# Minibinder edits against an Aldersonia AMP-binding protein

Target, an AMP-binding protein from Aldersonia: MTDATNNRNDARGATQVEELANQLARTLVGYGVGPGTTVVTALRSTEDTRLAQKAVVRAGGRIVPVDPRLPGWRISAVAADARADVGITLGRFLSPLPPTLHWIELDDPGLQEEASAQPAGPLSEYDRIQHPWLPAEAVEMPTAAAKTNDEIRRSPETP

Starting binder: SDEDLSADEIRFIENMSKVYLGGDEEATDLLRELVKKGVDEEEILDILIDIYDENSPEEAIEKMKEVLKEYLSR

The two are predicted to dock like this:
Amino acid sequence: MTDATNNRNDARGATQVEELANQLARTLVGYGVGPGTTVVTALRSTEDTRLAQKAVVRAGGRIVPVDPRLPGWRISAVAADARADVGITLGRFLSPLPPTLHWIELDDPGLQEEASAQPAGPLSEYDRIQHPWLPAEAVEMPTAAAKTNDEIRRSPETP
Amino acid sequence: SDEDLSADEIRFIENMSKVYLGGDEEATDLLRELVKKGVDEEEILDILIDIYDENSPEEAIEKMKEVLKEYLSR
């Protein structure tokens, strides 16, 4: 490769987006997303959709996009056909969405804090299986790895 | 030929076909060829997202075929 084709000038912005997607993907793996998991993405902006869908794909899951402004019964039907139990959305869309899914809110500060603490490098196949939490204490604390989608969906309750 | 694809690649193709290509056989075959050529799956995802966002549902599949054909010729 020549110096002119190294793409150094573009890689800085792309690297940040890639790192955010990797961090979110690891967070999703911790919530149980992986091979065999289907995740509904109920988002409207291209940027939010790209981030969420890259993260799901990197976690090994499948995506099902829906327009969050569709009636909840239609979103519920799409999710049921896809056997999706998890969804990704924003707080402002959450109220009419079907409560039968575990909704992850991209703009939730708690989620963002969890994601920012994750490694930002590319995921390996090992990263996509449900990790054993193997710091000396984590094996004896499966509750931390078992944080449920219900906890994510119910927090926070502010509109 | 289709036996050269990994389980992950097959999953990706099936998911993108259902989500973005409406199960259209021609569009799905084009996607499969891109994956077989080793085109980055997330680059493919970026392309599909952009087309889906910018076009009516009626126009999107035909536009995707055009774009995928152009990408295959690269």

Every structure here, and every gain or loss in binding, is a computed estimate rather than a measurement.

## Around the target's arginines

Q: Assume E42Q and D50G are introduced. Is binding predicted to drop?

A: Yes, sharply, and the variant has no reliable pose. In the parent sequence, binder Glu42 and Asp50 form salt bridges with target Arg58 and Arg50, respectively. Both charges disappear, and glycine may also loosen the helix, so neither edit alone can be blamed.

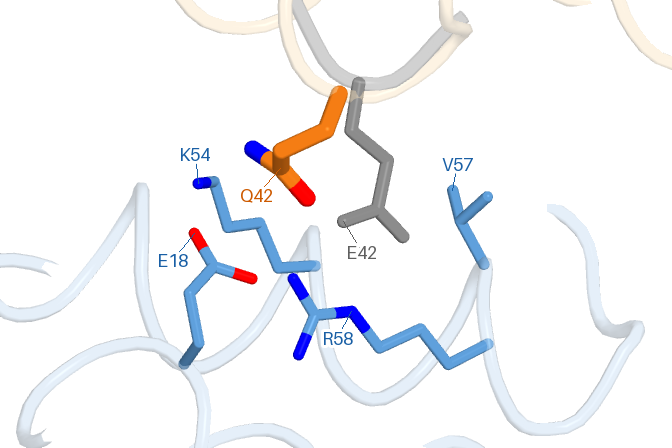
E42Q on the parent's pose near target Lys54 and Arg58, with the old side chain gray, the new one orange and target residues blue. These views use one predicted model apiece and draw its polar contacts as dashes; the description keeps to bonds found in a majority of the models.

Q: What consequence does R11M have for predicted binding?

A: It becomes weaker. Binder Arg11, in helix 1, rests against target Arg62, whereas methionine leaves the placement uncertain. That modest contact does not readily explain the loss.

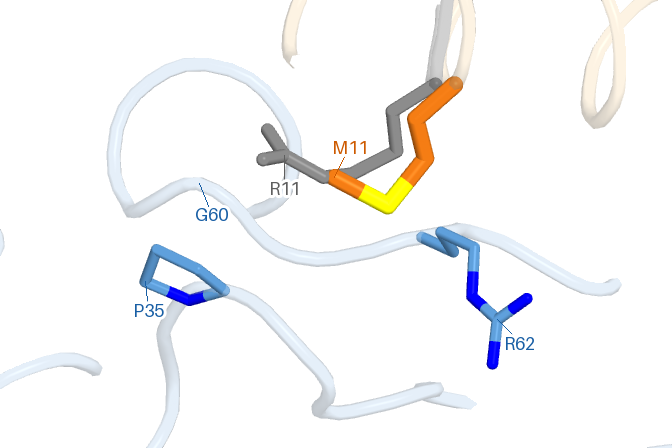
R11M on the parent's pose near target Pro35 and Arg62.

Q: True or false: E42D makes the design a weaker binder in the prediction.

A: False, it becomes much stronger. Binder Asp42 keeps the salt bridge to target Arg58 and adds one to Lys54, although the like charge of target Glu18 remains close. Binder Phe12 and Leu45 also gain packing against target Val57. The shorter acid probably sits better between the two positive groups. This variant becomes the parent sequence.

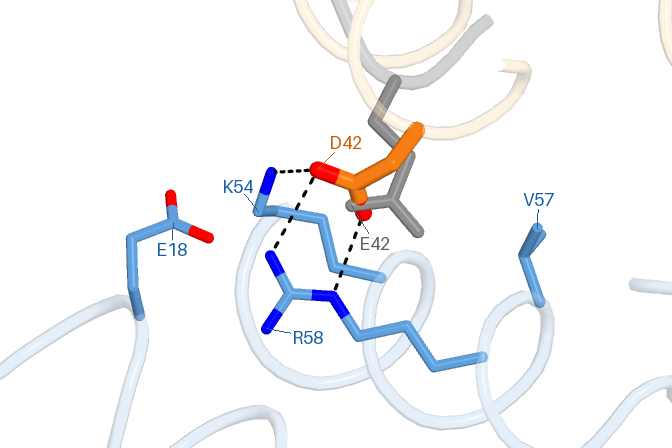
E42D with target Glu18, Lys54, Val57 and Arg58.

## The acidic face of helix 3 and its surroundings

Q: Suppose D42E and D53T are made together. Is binding predicted to fall?

A: Yes, steeply, with no dependable pose. One edit reverses the previous gain, and the other replaces binder Asp53, which hydrogen-bonds to target Thr46. Threonine is shorter in reach and less suited to helices, so both may contribute.

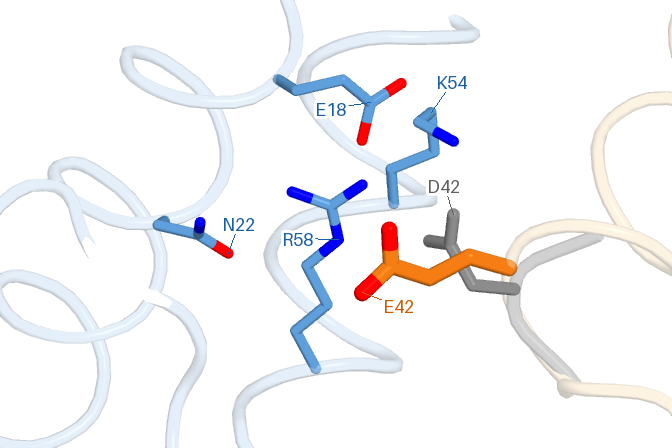
D42E on the parent's pose near target Glu18, Lys54 and Arg58.

Q: How does D46L affect predicted binding?

A: Binding becomes far weaker, and no clear arrangement emerges. Binder Asp46 bridges target Arg50 and Lys54. Leucine can pair with neither charge, which apparently outweighs any relief from repulsion by target Glu18.

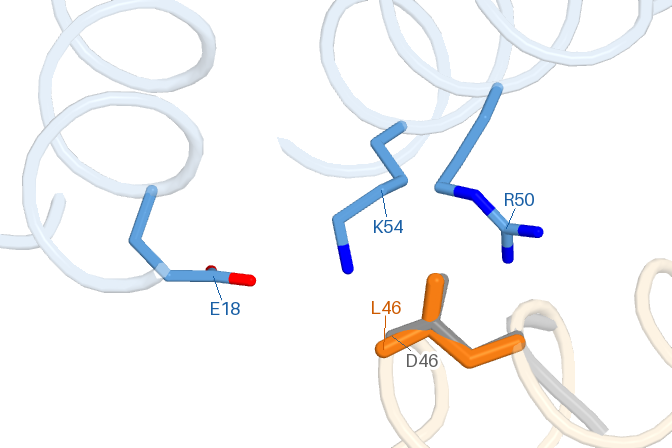
D46L on the parent's pose near target Glu18, Arg50 and Lys54.

Q: True or false: F12Y with D50Y weakens predicted binding.

A: True, greatly, leaving the docking unresolved. The first edit adds a hydroxyl where binder Phe12 meets the nonpolar target Val57. The second trades the salt bridge to target Arg50 for a bulky neutral ring. Either could be responsible.

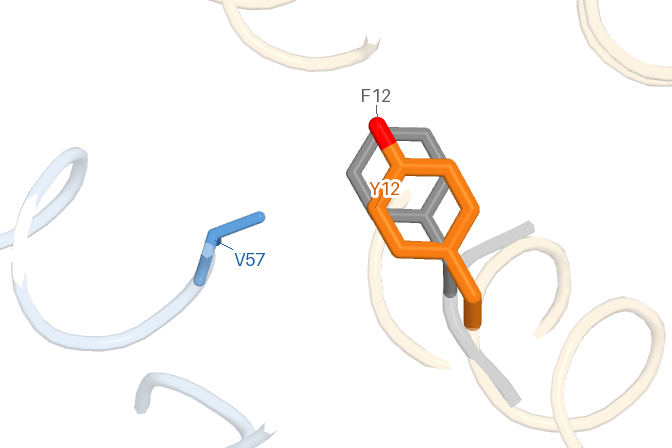
F12Y on the parent's pose near target Val57.

Q: Assume D50E is introduced. Is binding expected to drop?

A: Yes, by a wide margin. Binder Asp50 forms a salt bridge with target Arg50, but Glu50 only grazes it. The charge is unchanged, so the extra methylene seems to carry the carboxylate out of position.

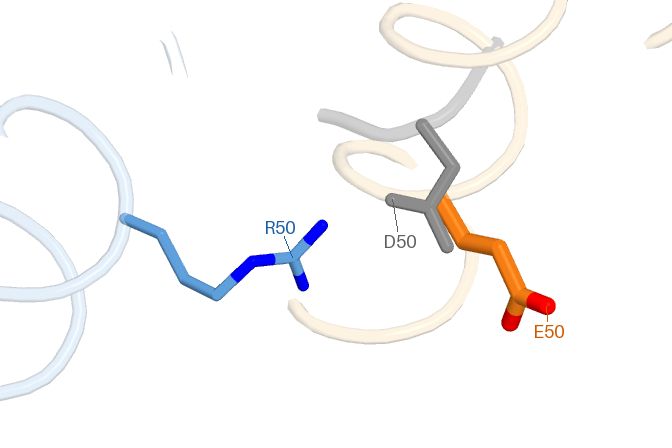
D50E with target Arg50.

## Packing and hydrogen bonds along helices 1 and 3

Q: What do V19Y and L45D together do to predicted binding?

A: It becomes much weaker, without a trustworthy pose. Binder Val19 lies against target Ile63 and Pro65, and binder Leu45 against target Gln53, Lys54 and Val57. Tyrosine may crowd the first site, while aspartate puts a charge where hydrocarbon packs in the second.

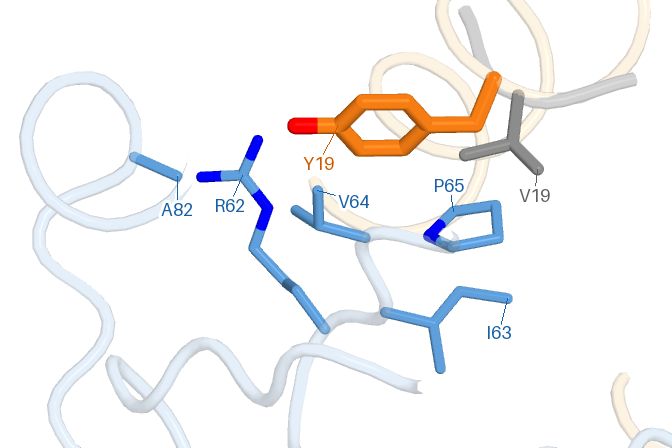
V19Y on the parent's pose near target Ile63 and Pro65.

Q: True or false: N15E lowers predicted affinity.

A: True, severely, and the binder finds no settled position. Binder Asn15 leans on target Arg62 and hydrogen-bonds to the backbone of Ile63. Glutamate might attract the arginine, but it is longer and lacks the amide's hydrogen-bond donor, which probably matters more beside this strand.

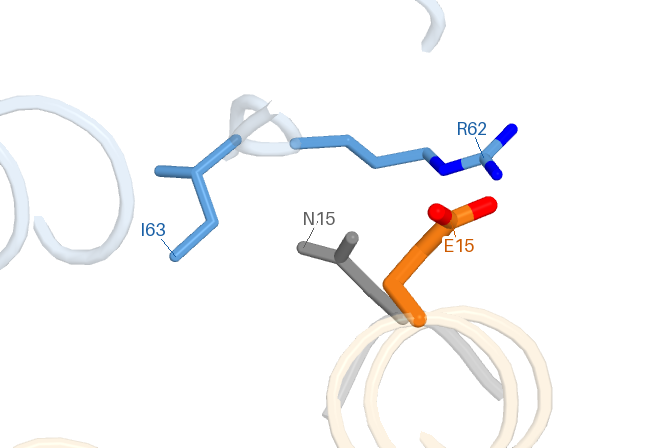
N15E on the parent's pose near target Arg62 and Ile63.

Q: Assume I49Y and D53L are introduced. Is binding predicted to decline?

A: Yes, heavily, and the modelled complex is unreliable. Binder Ile49 packs against target Arg50, where a tyrosine ring may not fit. Leucine also cannot make binder Asp53's hydrogen bond to target Thr46. This variant cannot separate the two effects.

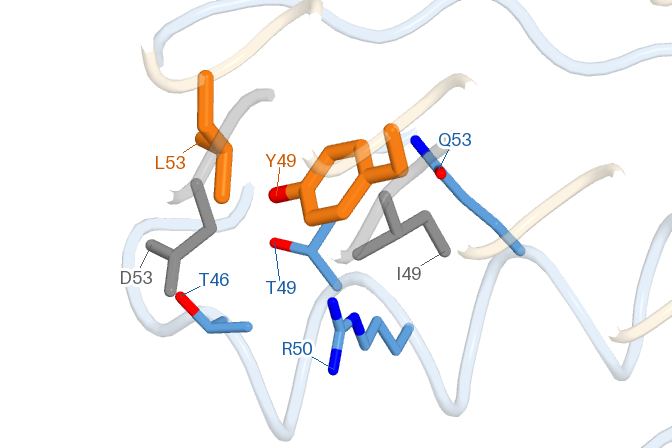
I49Y and D53L with target Thr46, Thr49, Arg50 and Gln53.

Q: What consequence do Y20K and D46T have for predicted binding?

A: It becomes far weaker, with no convincing pose. The binder gives up Tyr20, which hydrogen-bonds to target Gln53, and the Asp46 charge that pairs with target Arg50 and Lys54. Losing that acid is already costly in D46L, so the lysine's share is unknown.

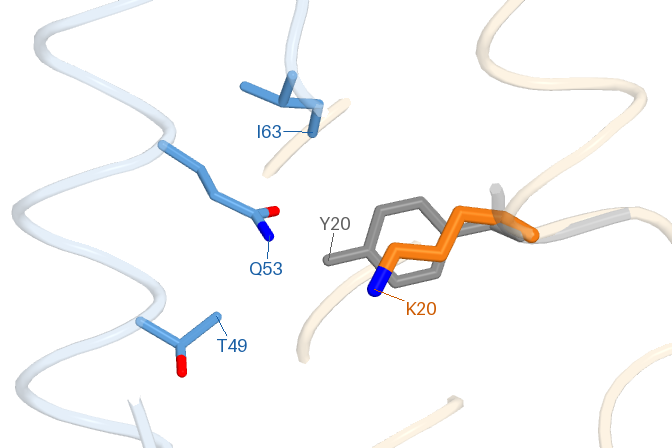
Y20K on the parent's pose near target Thr49, Gln53 and Ile63.

Q: True or false: R11W with L45I makes a weaker predicted binder.

A: True, much weaker, and its placement is doubtful. Binder Arg11 now only brushes target Pro35 and Arg62, while Leu45 nestles against target Gln53, Lys54 and Val57. Isoleucine branches nearer the backbone and may fit poorly, though the bulky tryptophan could also be the cause.

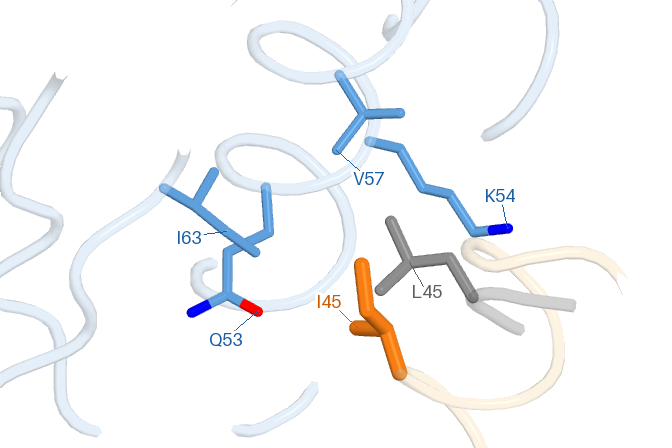
L45I with target Gln53, Lys54, Val57 and Ile63.

Q: Suppose L45F is made alone. Is binding predicted to drop?

A: Yes, drastically, with no firm pose. Phenylalanine is nonpolar like binder Leu45, but larger and more rigid. The surface formed by target Gln53, Lys54 and Val57 therefore appears to select for shape as well as hydrophobicity.

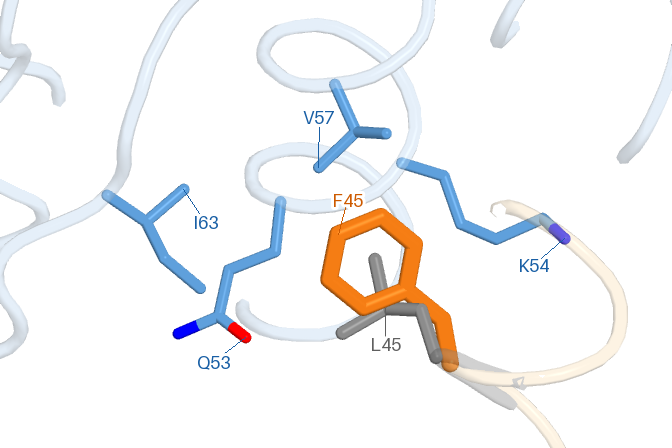
L45F on the parent's pose near target Gln53, Lys54 and Val57.

## Target Thr46 and the strand around Ile63

Q: How does D53E change predicted binding?

A: It becomes weaker. Binder Glu53 touches and hydrogen-bonds to target Thr46 just as Asp53 does, so the contacts leave the decline unexplained.

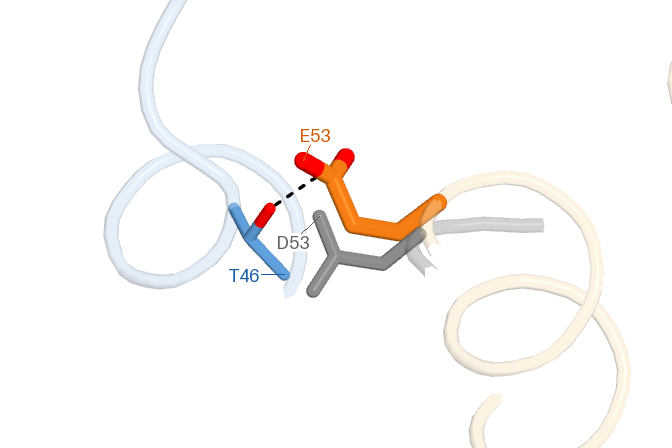
D53E with target Thr46.

Q: True or false: K18L with V19A weakens predicted binding.

A: False, it strengthens it. Binder Lys18 has no steady contact, and Leu18 only skims target Arg62. Binder Ala19 keeps valine's contact with target Ile63 but loses Pro65. Meanwhile binder Asn15 gains a hydrogen bond to the backbone of target Gly61, and binder Tyr20 packs against target Gln53, although binder Leu45 leaves target Val57.

Helix 1 may settle closer with a smaller residue at 19, but the edits share the credit. Both enter the parent sequence.

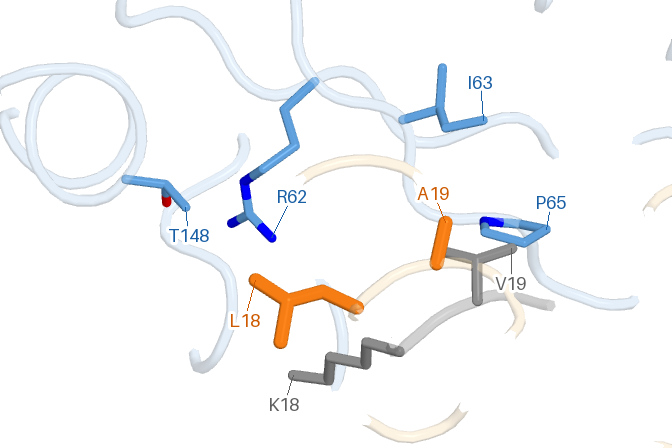
V19A and K18L with target Arg62, Ile63 and Pro65.

Q: Assume N15H and Y20F are introduced. Is binding predicted to fall?

A: Yes, a long way. Binder His15 keeps the backbone hydrogen bond to target Ile63 but loses the one to Gly61. Binder Phe20, lacking the hydroxyl, cannot hydrogen-bond to target Gln53, and its packing moves from Gln53 and Pro65 to Ile63. The new packing apparently does not repay the lost polar contacts.

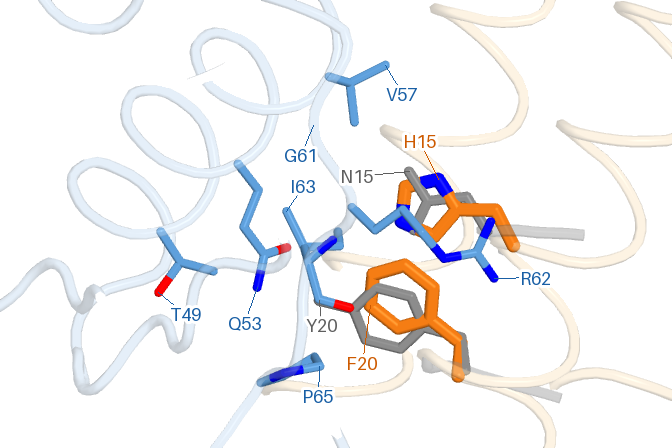
N15H and Y20F with target Gln53, Gly61, Ile63 and Pro65.

Q: What effect do N15W and Y20T have on predicted binding?

A: It becomes much weaker, and no credible pose remains. Tryptophan is probably too large for binder Asn15's place against the target backbone. Threonine has a hydroxyl but likely cannot reach target Gln53 and Pro65 as binder Tyr20 does. Either mismatch could suffice.

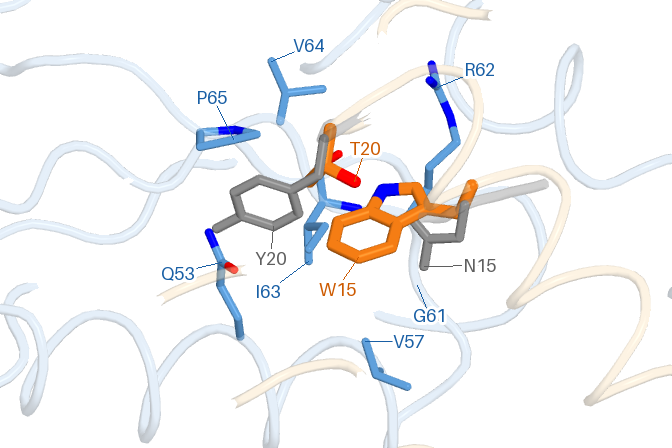
N15W and Y20T on the parent's pose near target Gln53, Gly61, Ile63 and Pro65.

## Helix 3 along the target helix

Q: True or false: D42L with L45E reduces predicted affinity.

A: True, by a lot, leaving the binder's position uncertain. Binder Asp42 pairs with target Arg58, and binder Leu45 packs on target Gln53 and Lys54. Swapping the acidic and nonpolar roles preserves net charge but probably puts each in the wrong surroundings.

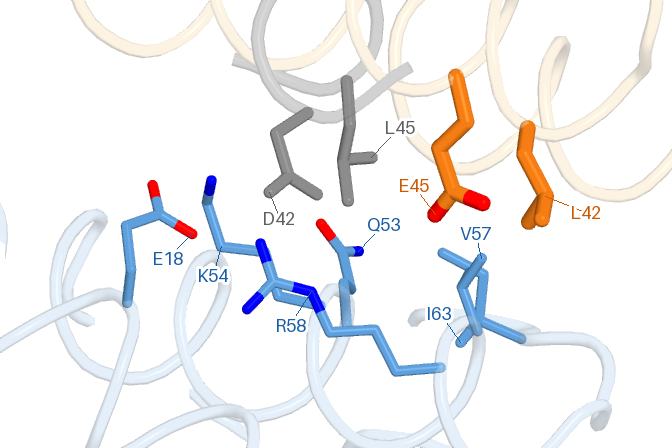
L45E and D42L with target Gln53, Lys54, Val57 and Arg58.

Q: Assume D42E and D53L are introduced. Is binding predicted to drop?

A: No, it is predicted to rise, and the pose shifts. Binder Glu42 keeps aspartate's contacts with target Lys54 and Arg58. Binder Leu53 packs against target Thr46 in place of the hydrogen bond, and binder Ile49 gains contact with target Gln53.

Each edit appears earlier in a losing pair, so their value seems to depend on the surrounding sequence and pose. Both are kept.

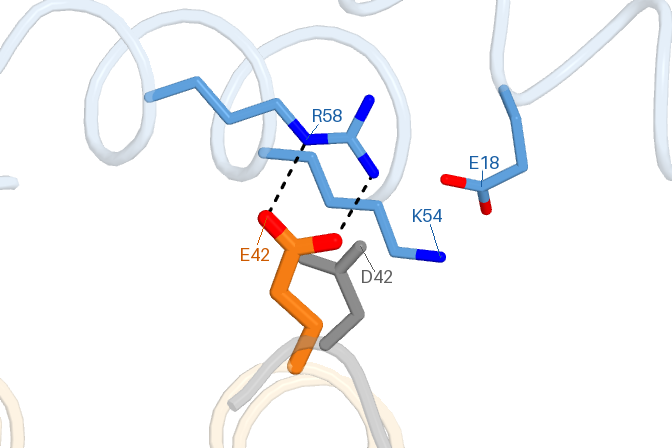
D42E with target Glu18, Lys54 and Arg58.

## The whole interface

The best design carries K18L, V19A and D53L, with position 42 back at glutamate. It is predicted to bind far more strongly than the starting binder, with a confidently modelled interface.

Final binder: SDEDLSADEIRFIENMSLAYLGGDEEATDLLRELVKKGVDEEEILDILIDIYLENSPEEAIEKMKEVLKEYLSR

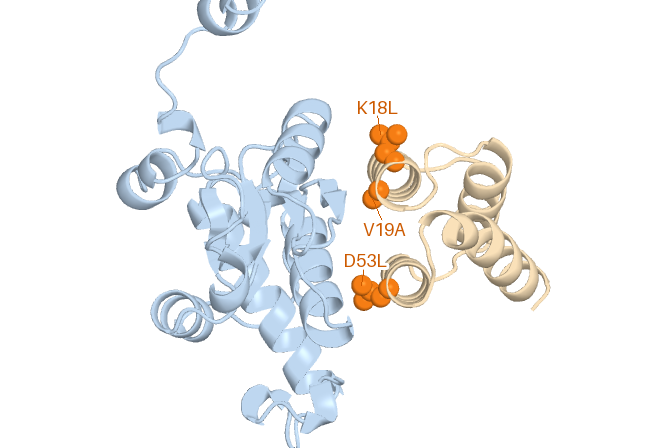
The final complex, with the target pale blue, the binder pale orange and side chains that differ from the start as orange spheres.

On binder helix 3, the predictions favor acids facing target Arg50, Lys54 and Arg58: aspartate at 46 and 50, and aspartate or glutamate at 42, depending on context. Among these, binder Leu45 and Ile49 supply aliphatic packing, while binder Leu53 meets target Thr46 and binder Tyr52 meets target Pro65.

On helix 1, they favor Asn15 for hydrogen bonds to the backbone of target Gly61 and Ile63, and Tyr20 for its ring and its hydrogen bond to target Gln53. Binder Met16 and a small Ala19, introduced with Leu18, cover target Ile63.

The predictions argue against neutralizing the acids at binder positions 42, 46 and 50, lengthening Asp50, reshaping Leu45, or replacing Asn15 or Arg11. Aromatic rings at 19 and 49 also fare poorly, though only in paired edits. Matching charge or hydrophobicity is not enough here, because length and shape appear to matter too.